Engineer: The target is a BON domain-containing protein from Salinibacterium hongtaonis, possibly just one domain of it. The site spans several strands and their adjoining loops.

Target sequence: MIDRGVERDSIVTSPLFEIVIKGTLSDPVAALLEGFRVTEVASGWTHLVGPIPDQARLQGILSVFSYLNIELVSVNPVTHP

Starting antibody Fv, numbered sequentially along each chain: VH: EVQLQQSGAELVKPGASVKLSCTASGFTNIYYFMHWVKQRPEQGLEWIGRIFLPNGDTKYDPKFQGKATITADTSSNTAYLQLSSLTSEDTAVYYCARSPGMLYWGQGTTLTVSS VL: DIVLTQSQKFMSTSVGDRVSVTCKASQNIGDKLAWYQQKPGQSPKALIYSADVRISGVPDRFTGSGSGTDFTLTISNVQSEDLAEYFCQQNYNTPWTFGGGTKLEIK

Structure prediction before any mutation:
């Protein structure tokens, strides 16, 4: 195991990711994506931004999309401008 | 390094048309909106409209309908703003900005409409 | 159209102070408000989105707050490089609109 130290995991701000899906989010799905904010809904697609601190969170989000037949278009880190 | 590079300054006559460009580089995908924003000192910032790059769907502020046409070339990651029937009111700095929201901004293009 | 009102066009402050820039929306817009900084001769730079989420790389002395109609950007421990104009912007409904701006002057 990498010695992550408290600093690498607990004090580093979680990286933000942009998720693009087709369609709109239902209330139950929105609740499972706590920490995400809708930034734009247009052209039948939903754009979200939120933290994905680790791979387990990402896998959890992807599992929800798969279970609900939500079409994921992209997942990308939000780079510093 | 992510970047929005806008075309150079324009000096044009009233009644003409102009087409400004904005090219995105360093980004990993095409699933984004490009927005256009007009800035004049006394009028502040005005959102003109946006285009969704994959399918070209647009939305405009009604104030710019008939004045502005936003198009895109997805293969070159370039969005365009065409302004028609130019008047002195079109003299401004024009910015492109890219999603999420308007997080990334180009350097601006100065348009001067002068007789 | 949703009108965003920044009631103070100019504010003057000193290094180390705490200043608050306000923005009032003409209708409830939830948390769909962003803050931008524009330094003289530069493009706008995003600071805050969704009312209170700081963009990566923005100093934590910048804090957004509010929801509904009343929003505030607070700059604690103001620094000389914070000399800029600050704009709010809503993404609740098209057309997207901006506040009139607040120019922050550092003494």
């Amino acid at each position: 195991m990498i010695d992550r130290g408290v600093e690498r995991d607990s004090i580093v701000t979680s990286p933000l990711f942009e998720i693009v899906i087709k369609g709109t989010l239902s209330d139950p799905v929105a609740a499972l994506l706590e920490g995400f904010r809708v930034t734009e809904v247009a052209s039948g697609w939903t754009h979200l931004v939120g933290p994905i601190p680790d791979q387990a969170r990402l896998q959890g989000i992807l599992s929800v999309f798969s279970y609900l037949n939500i079409e994921l278009v992209s997942v990308n880190p939000v780079t510093h401008p | 390094e992510v970047q929005l590079q806008q075309s150079g300054a324009e000096l044009v006559k009233p009644g003409a048309s102009v087409k400004l460009s904005c090219t995105a580089s360093g980004f990993t995908n095409i699933y984004y909106f490009m927005h256009w924003v007009k800035q004049r000192p006394e009028q502040g910032l005005e959102w003109i409209g946006r285009i969704f790059l994959p399918n070209g769907d647009t939305k405009y502020d009604p104030k710019f309908q008939g004045k502005a046409t936003i198009t895109a070339d997805t293969s070159s990651n370039t969005a365009y703003l065409q302004l028609s029937s130019l008047t002195s009111e079109d003299t401004a700095v024009y910015y492109c900005a890219r999603s999420p929201g308007m997080l990334y901004w180009g350097q601006g293009t100065t348009l001067t409409v002068s007789s | 159209d949703i009108v965003l009102t920044q009631s103070q066009k100019f504010m003057s402050t000193s290094v180390g102070d705490r200043v608050s820039v306000t923005c009032k929306a003409s209708q409830n817009i939830g948390d769909k408000l962003a803050w931008y900084q524009q330094k003289p001769g530069q493009s706008p730079k995003a600071l805050i989105y969704s009312a209170d989420v700081r963009i990566s790389g923005v100093p934590d002395r910048f804090t957004g707050s509010g929801s509904g109609t009343d929003f505030t950007l607070t700059i604690s421990n103001v620094q000389s490089e914070d000399l800029a104009e600050y704009f709010c912007q809503q993404n609740y409904n098209t057309p997207w609109t901006f506040g009139g701006g607040t120019k922050l002057e550092i003494k």

How do they meet?

Analyst: All structures and outcomes here are computed, not measured, with binding judged by how a structure predictor scores each variant's interface. The heavy chain covers target E40, W45 and H47 and reaches the tail at T79 and P81. Light-chain D31 and D52 form salt bridges with target R37.

Engineer: The first round is heavy-chain Y31N+N55D+G101L. How does it fare?

Analyst: It ranks better than the start and becomes the running best. In CDR-H1, the smaller N31 still touches target W45 but lets go of V73. In CDR-H2, D55 turns a faint contact with target S43 into a hydrogen bond, replacing the one from heavy-chain D57. In CDR-H3, leucine rests against target T39, which glycine hardly reached. Heavy-chain N29 also gains a hydrogen bond to target E18. The edits come together, so none can take the credit.

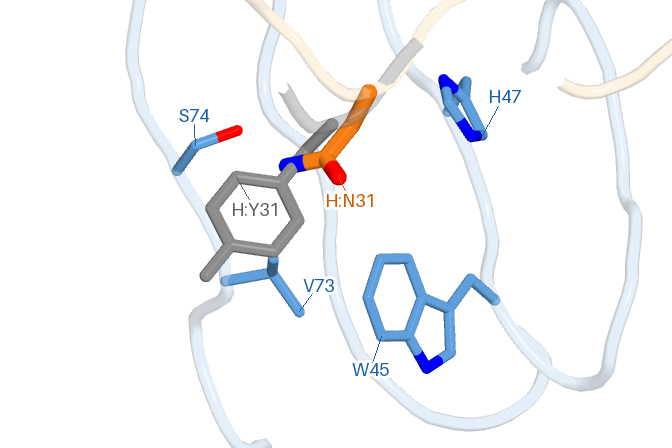
Heavy-chain Y31N, with the old side chain in gray, the new in orange, and target W45, H47, V73 and S74 in blue. Dashes in these pictures mark polar contacts in a single prediction; only those that persist from model to model count as bonds in the text.

Engineer: What about adding heavy-chain H35Y+L103R?

Analyst: That gives a better predicted binder, and both edits carry forward. H35 in CDR-H1 only grazed target E40, whereas the longer tyrosine lies against it and forms a hydrogen bond. In CDR-H3, arginine trades leucine's contact with target P81 for V78. Heavy-chain N29 and N31 gain hydrogen bonds to target N76 and S74, respectively. A hydroxyl suits a carboxylate, but either edit could explain the gain.

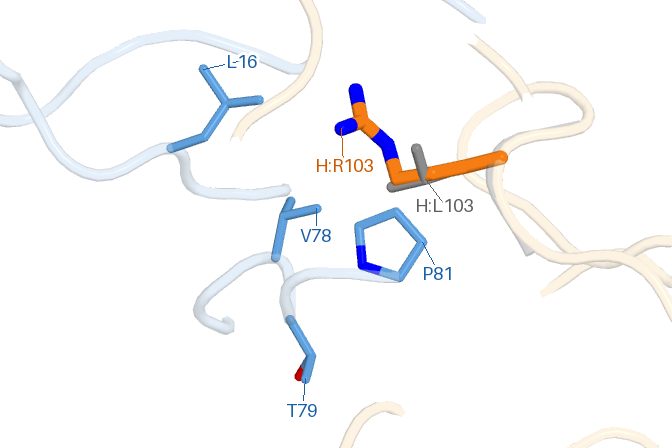
Heavy-chain L103R beside target L16, V78, T79 and P81.

Engineer: And heavy-chain N31D?

Analyst: It is far inferior by the score and is dropped. Aspartate keeps the bond to target S74 and touches W45, but nearby heavy-chain N29 loses its hydrogen bonds to target E18 and N76. A new negative charge near the acidic E18 may unsettle the loop.

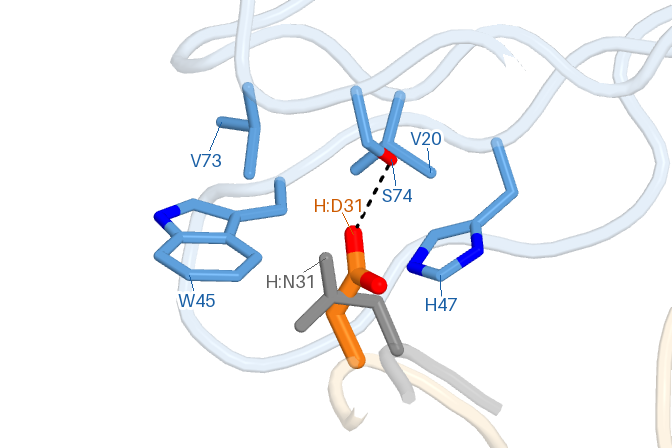
Heavy-chain N31D among target V20, W45, H47, V73 and S74.

Engineer: What does heavy-chain F33Y do?

Analyst: It ranks far worse than the running best. F33 in CDR-H1 nestles against target E40, A42 and H47, and with tyrosine the antibody can't be placed reliably. Only a hydroxyl is added, which suggests this spot lacks room or a partner for it.

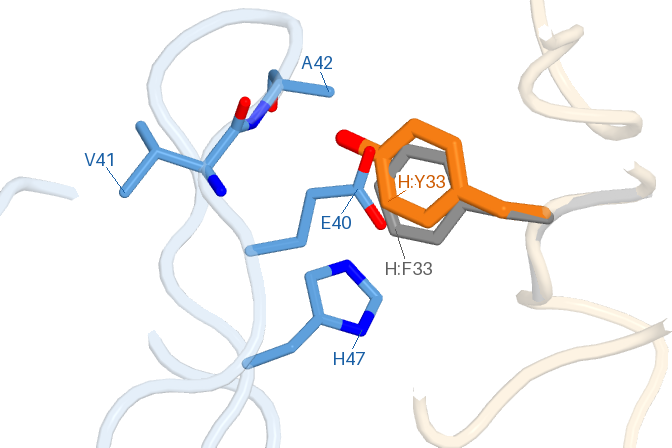
Heavy-chain F33Y overlaid on the earlier pose, with target E40, V41, A42 and H47.

Engineer: How does heavy-chain T28H+N29R+D55N compare?

Analyst: It is a much poorer predicted binder. T28 only brushed target N76, but N29 hydrogen-bonded to target E18 and N76, and D55 to target S43. Disturbing those short polar links may be the cost, though the variant's pose is too uncertain to tell.

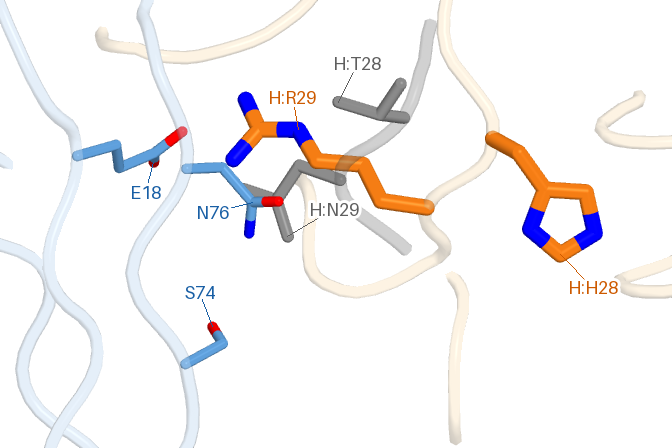
Heavy-chain T28H+N29R overlaid on the earlier pose, near target E18, S74 and N76.

Engineer: This round combines heavy-chain H35's replacement edit, Y35R, with light-chain Y49F+V53N. What happens?

Analyst: The design ranks far worse. Heavy-chain Y35 bonded to target E40. On the light chain, framework Y49 skimmed target L16 and V49, and V53 in CDR-L2 skimmed target R37. Arginine could in principle pair with E40, but no dependable complex emerges, and the blame can't be divided.

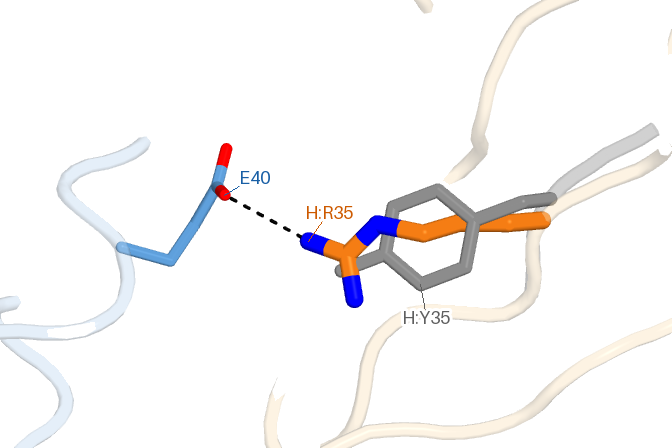
Heavy-chain Y35R with target E40.

Engineer: And heavy-chain F33A+L101H?

Analyst: By the score it is far inferior. Alanine removes the ring that met target E40, A42 and H47, while histidine puts a polar ring where leucine met target T39. Either could spoil the fit, and the new arrangement is unresolved.

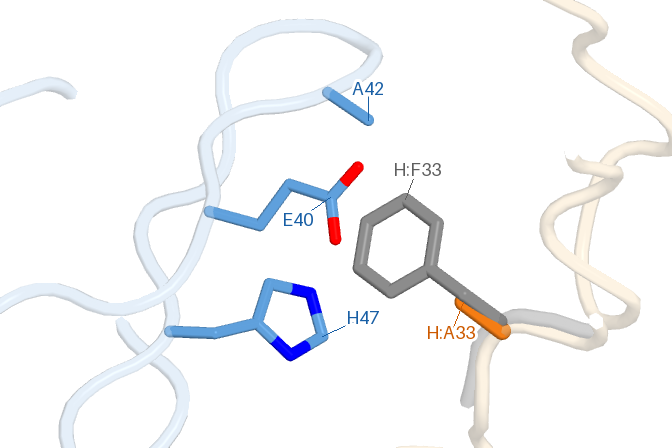
Heavy-chain F33A overlaid on the earlier pose, facing target E40, A42 and H47.

Engineer: What comes of light-chain K32L alone?

Analyst: A far poorer predicted binder. The CDR-L1 lysine donated a hydrogen bond to the backbone of target V38. Leucine cannot, and leans on target R37 instead. The pose shifts, bringing new contacts with target L16 and V78, while heavy-chain N29 and N31 lose their bonds to target E18 and S74. The lysine probably helps align the whole antibody.

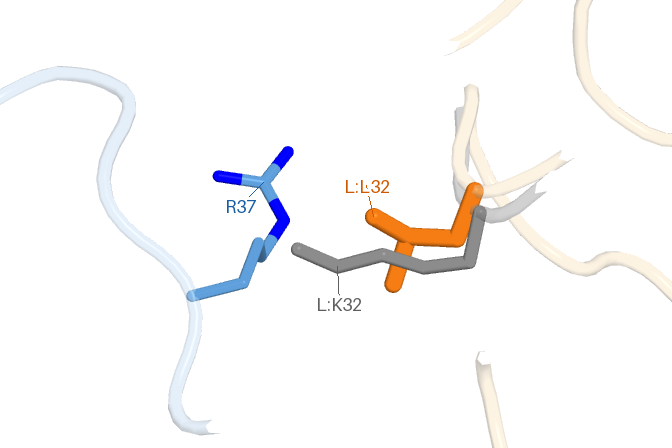
Light-chain K32L beside target R37, with the old binder overlaid on the new pose.

Engineer: How about light-chain Y49S?

Analyst: It ranks far worse, with no trustworthy placement. The tyrosine's marginal contacts with target L16 and V49 don't explain so large a drop. Its bulk may support the neighboring binder loops.

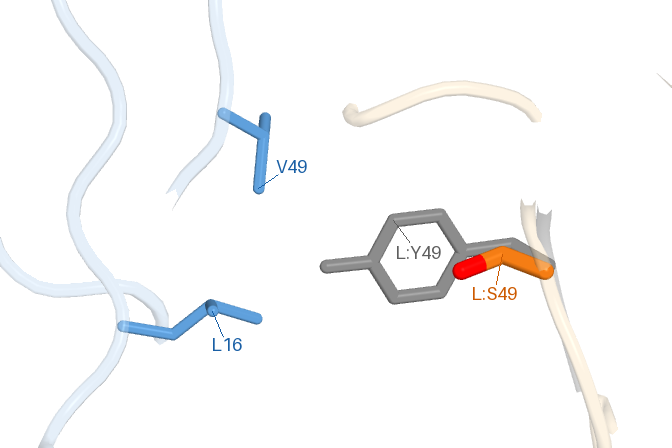
Light-chain Y49S overlaid on the earlier pose, near target L16 and V49.

Engineer: Where does heavy-chain F33P with light-chain R54N+S56K land?

Analyst: It is far inferior by the score, and its geometry is uncertain. Proline removes the ring facing target E40, A42 and H47 and constrains the backbone. In CDR-L2, R54 had no consistent target contact, while S56 made a backbone hydrogen bond with target H80. The proline is a plausible cause, but it isn't isolated.

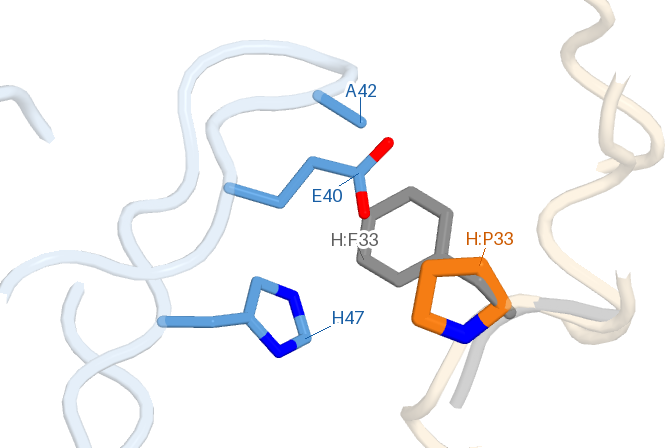
Heavy-chain F33P overlaid on the earlier pose, with target E40, A42 and H47.

Engineer: What of heavy-chain F52K+Y104Q with light-chain D52R?

Analyst: That ranks far worse, and no reliable pose is found. Heavy-chain F52 in CDR-H2 lay against target A42, W45 and H47, and Y104 in CDR-H3 against target T79 and P81, bonding to the T79 backbone. Both rings go, and light-chain D52R puts a positive charge near target R37. Any of these could hurt.

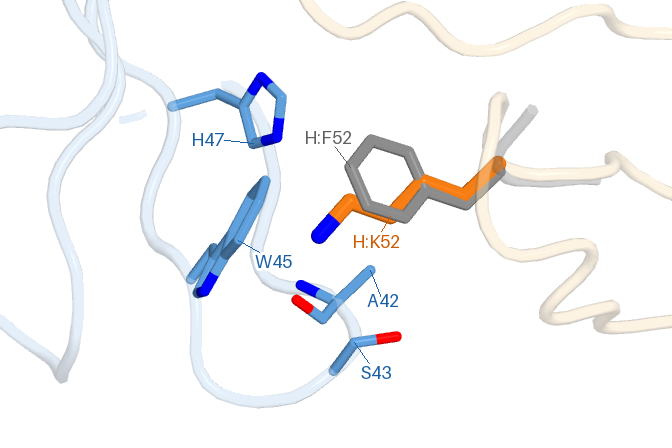
Heavy-chain F52K overlaid on the earlier pose, among target A42, S43, W45 and H47.

Engineer: And heavy-chain F33L+R103K with light-chain Y49S?

Analyst: This is a much poorer predicted binder, so the running best is still the second round's design. Leucine replaces the flat ring beside target H47, and lysine the arginine on target V78, but their new contacts can't be read with confidence. Light-chain Y49S was very costly alone, so this says little about the heavy-chain edits.

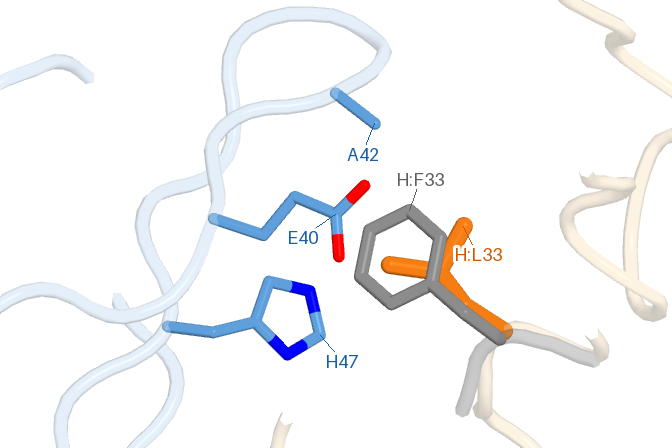
Heavy-chain F33L overlaid on the earlier pose, beside target E40, A42 and H47.

Engineer: What does heavy-chain F52Y do?

Analyst: It ranks far better and becomes the running best. Tyrosine keeps phenylalanine's contacts with target A42, W45 and H47, extends to S43 and hydrogen-bonds to H47. Heavy-chain P54 also settles against target W45. The gain likely comes from preserving the ring's fit while giving the histidine a polar partner. The same added hydroxyl was very costly at heavy-chain 33, so its value depends on the surroundings.

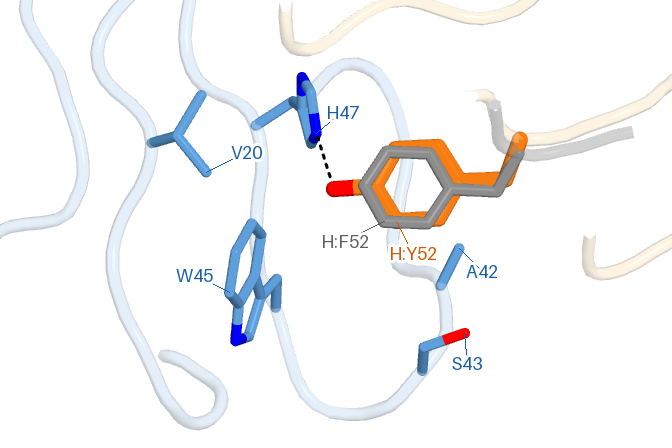
Heavy-chain F52Y with target V20, A42, S43, W45 and H47.

Engineer: How does heavy-chain D57N fare on that design?

Analyst: It ranks about the same and isn't kept. Either side chain at this CDR-H2 position only grazes target S43, so the charge seems to matter little.

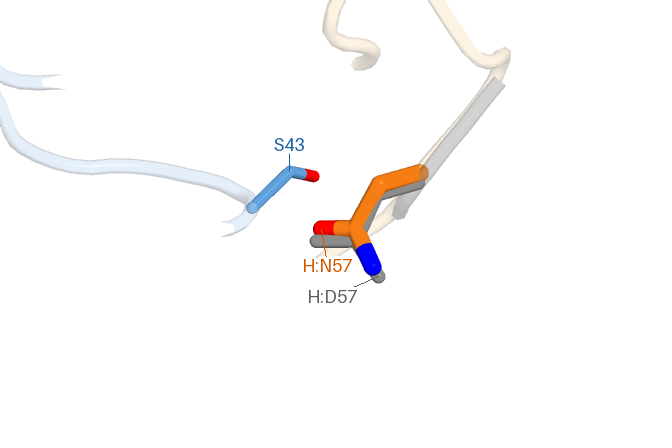
Heavy-chain D57N near target S43.

Engineer: And heavy-chain R103H with light-chain Y49V?

Analyst: The pair is inferior by the score. Histidine keeps the contact with target V78 and adds P81, and heavy-chain Y104 gains a hydrogen bond to target T79. However, valine loses tyrosine's light touch on target L16 and V49, and heavy-chain N31 loses its bond to target S74. Shrinking light-chain Y49 may again be the cost, though the edits aren't separated.

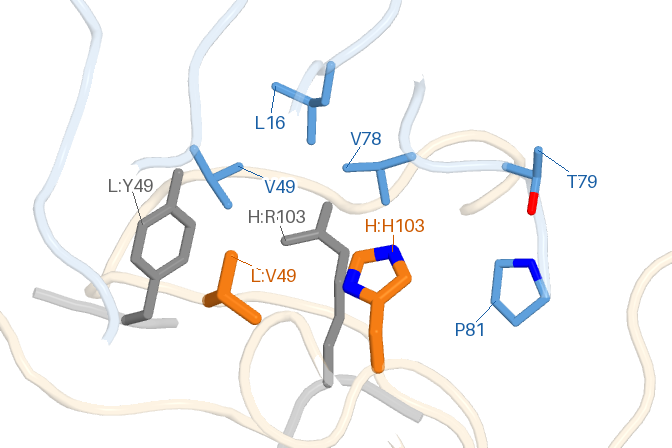
Heavy-chain R103H and light-chain Y49V with target L16, V49, V78, T79 and P81.

Engineer: Which design is best overall?

Analyst: The one carrying heavy-chain Y31N+H35Y+F52Y+N55D+G101L+L103R, with the light chain unchanged. It is a far better predicted binder than the start, and its interface is modelled with confidence.

Final sequence: VH: EVQLQQSGAELVKPGASVKLSCTASGFTNINYFMYWVKQRPEQGLEWIGRIYLPDGDTKYDPKFQGKATITADTSSNTAYLQLSSLTSEDTAVYYCARSPLMRYWGQGTTLTVSS VL: DIVLTQSQKFMSTSVGDRVSVTCKASQNIGDKLAWYQQKPGQSPKALIYSADVRISGVPDRFTGSGSGTDFTLTISNVQSEDLAEYFCQQNYNTPWTFGGGTKLEIK

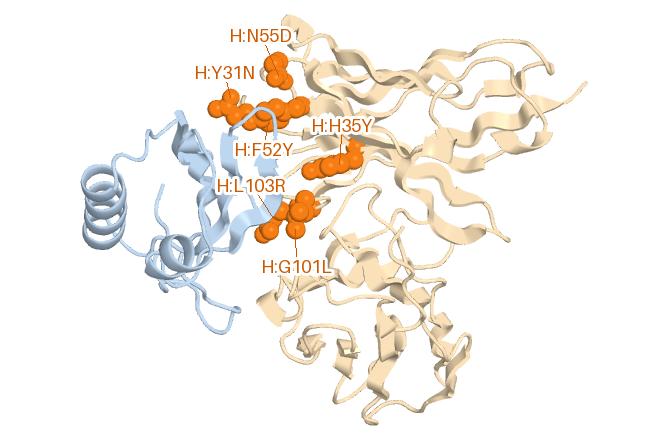
The whole final complex, with the target pale blue, the binder pale orange, and side chains that differ from the start as orange spheres.

Engineer: So what does this target want from a binder?

Analyst: The predictions favor aromatic rings around target A42 and H47: phenylalanine at heavy-chain 33 and a hydrogen-bonding tyrosine at heavy-chain 52. Single edits also support neutral asparagine over aspartate at heavy-chain 31, lysine at light-chain 32 to reach the target backbone, and tyrosine at light-chain 49 despite its scant contact.

With less direct evidence, they favor heavy-chain Y35 and R50 as partners for target E40, short polar side chains at heavy-chain 29 and 55, heavy-chain L101 against target T39, heavy-chain R103 and Y104 along the target's tail, and acidic light-chain 31 and 52 beside target R37.

They argue against replacing heavy-chain F33, even with tyrosine, putting a negative charge at heavy-chain 31, making light-chain 32 hydrophobic, or shrinking light-chain Y49.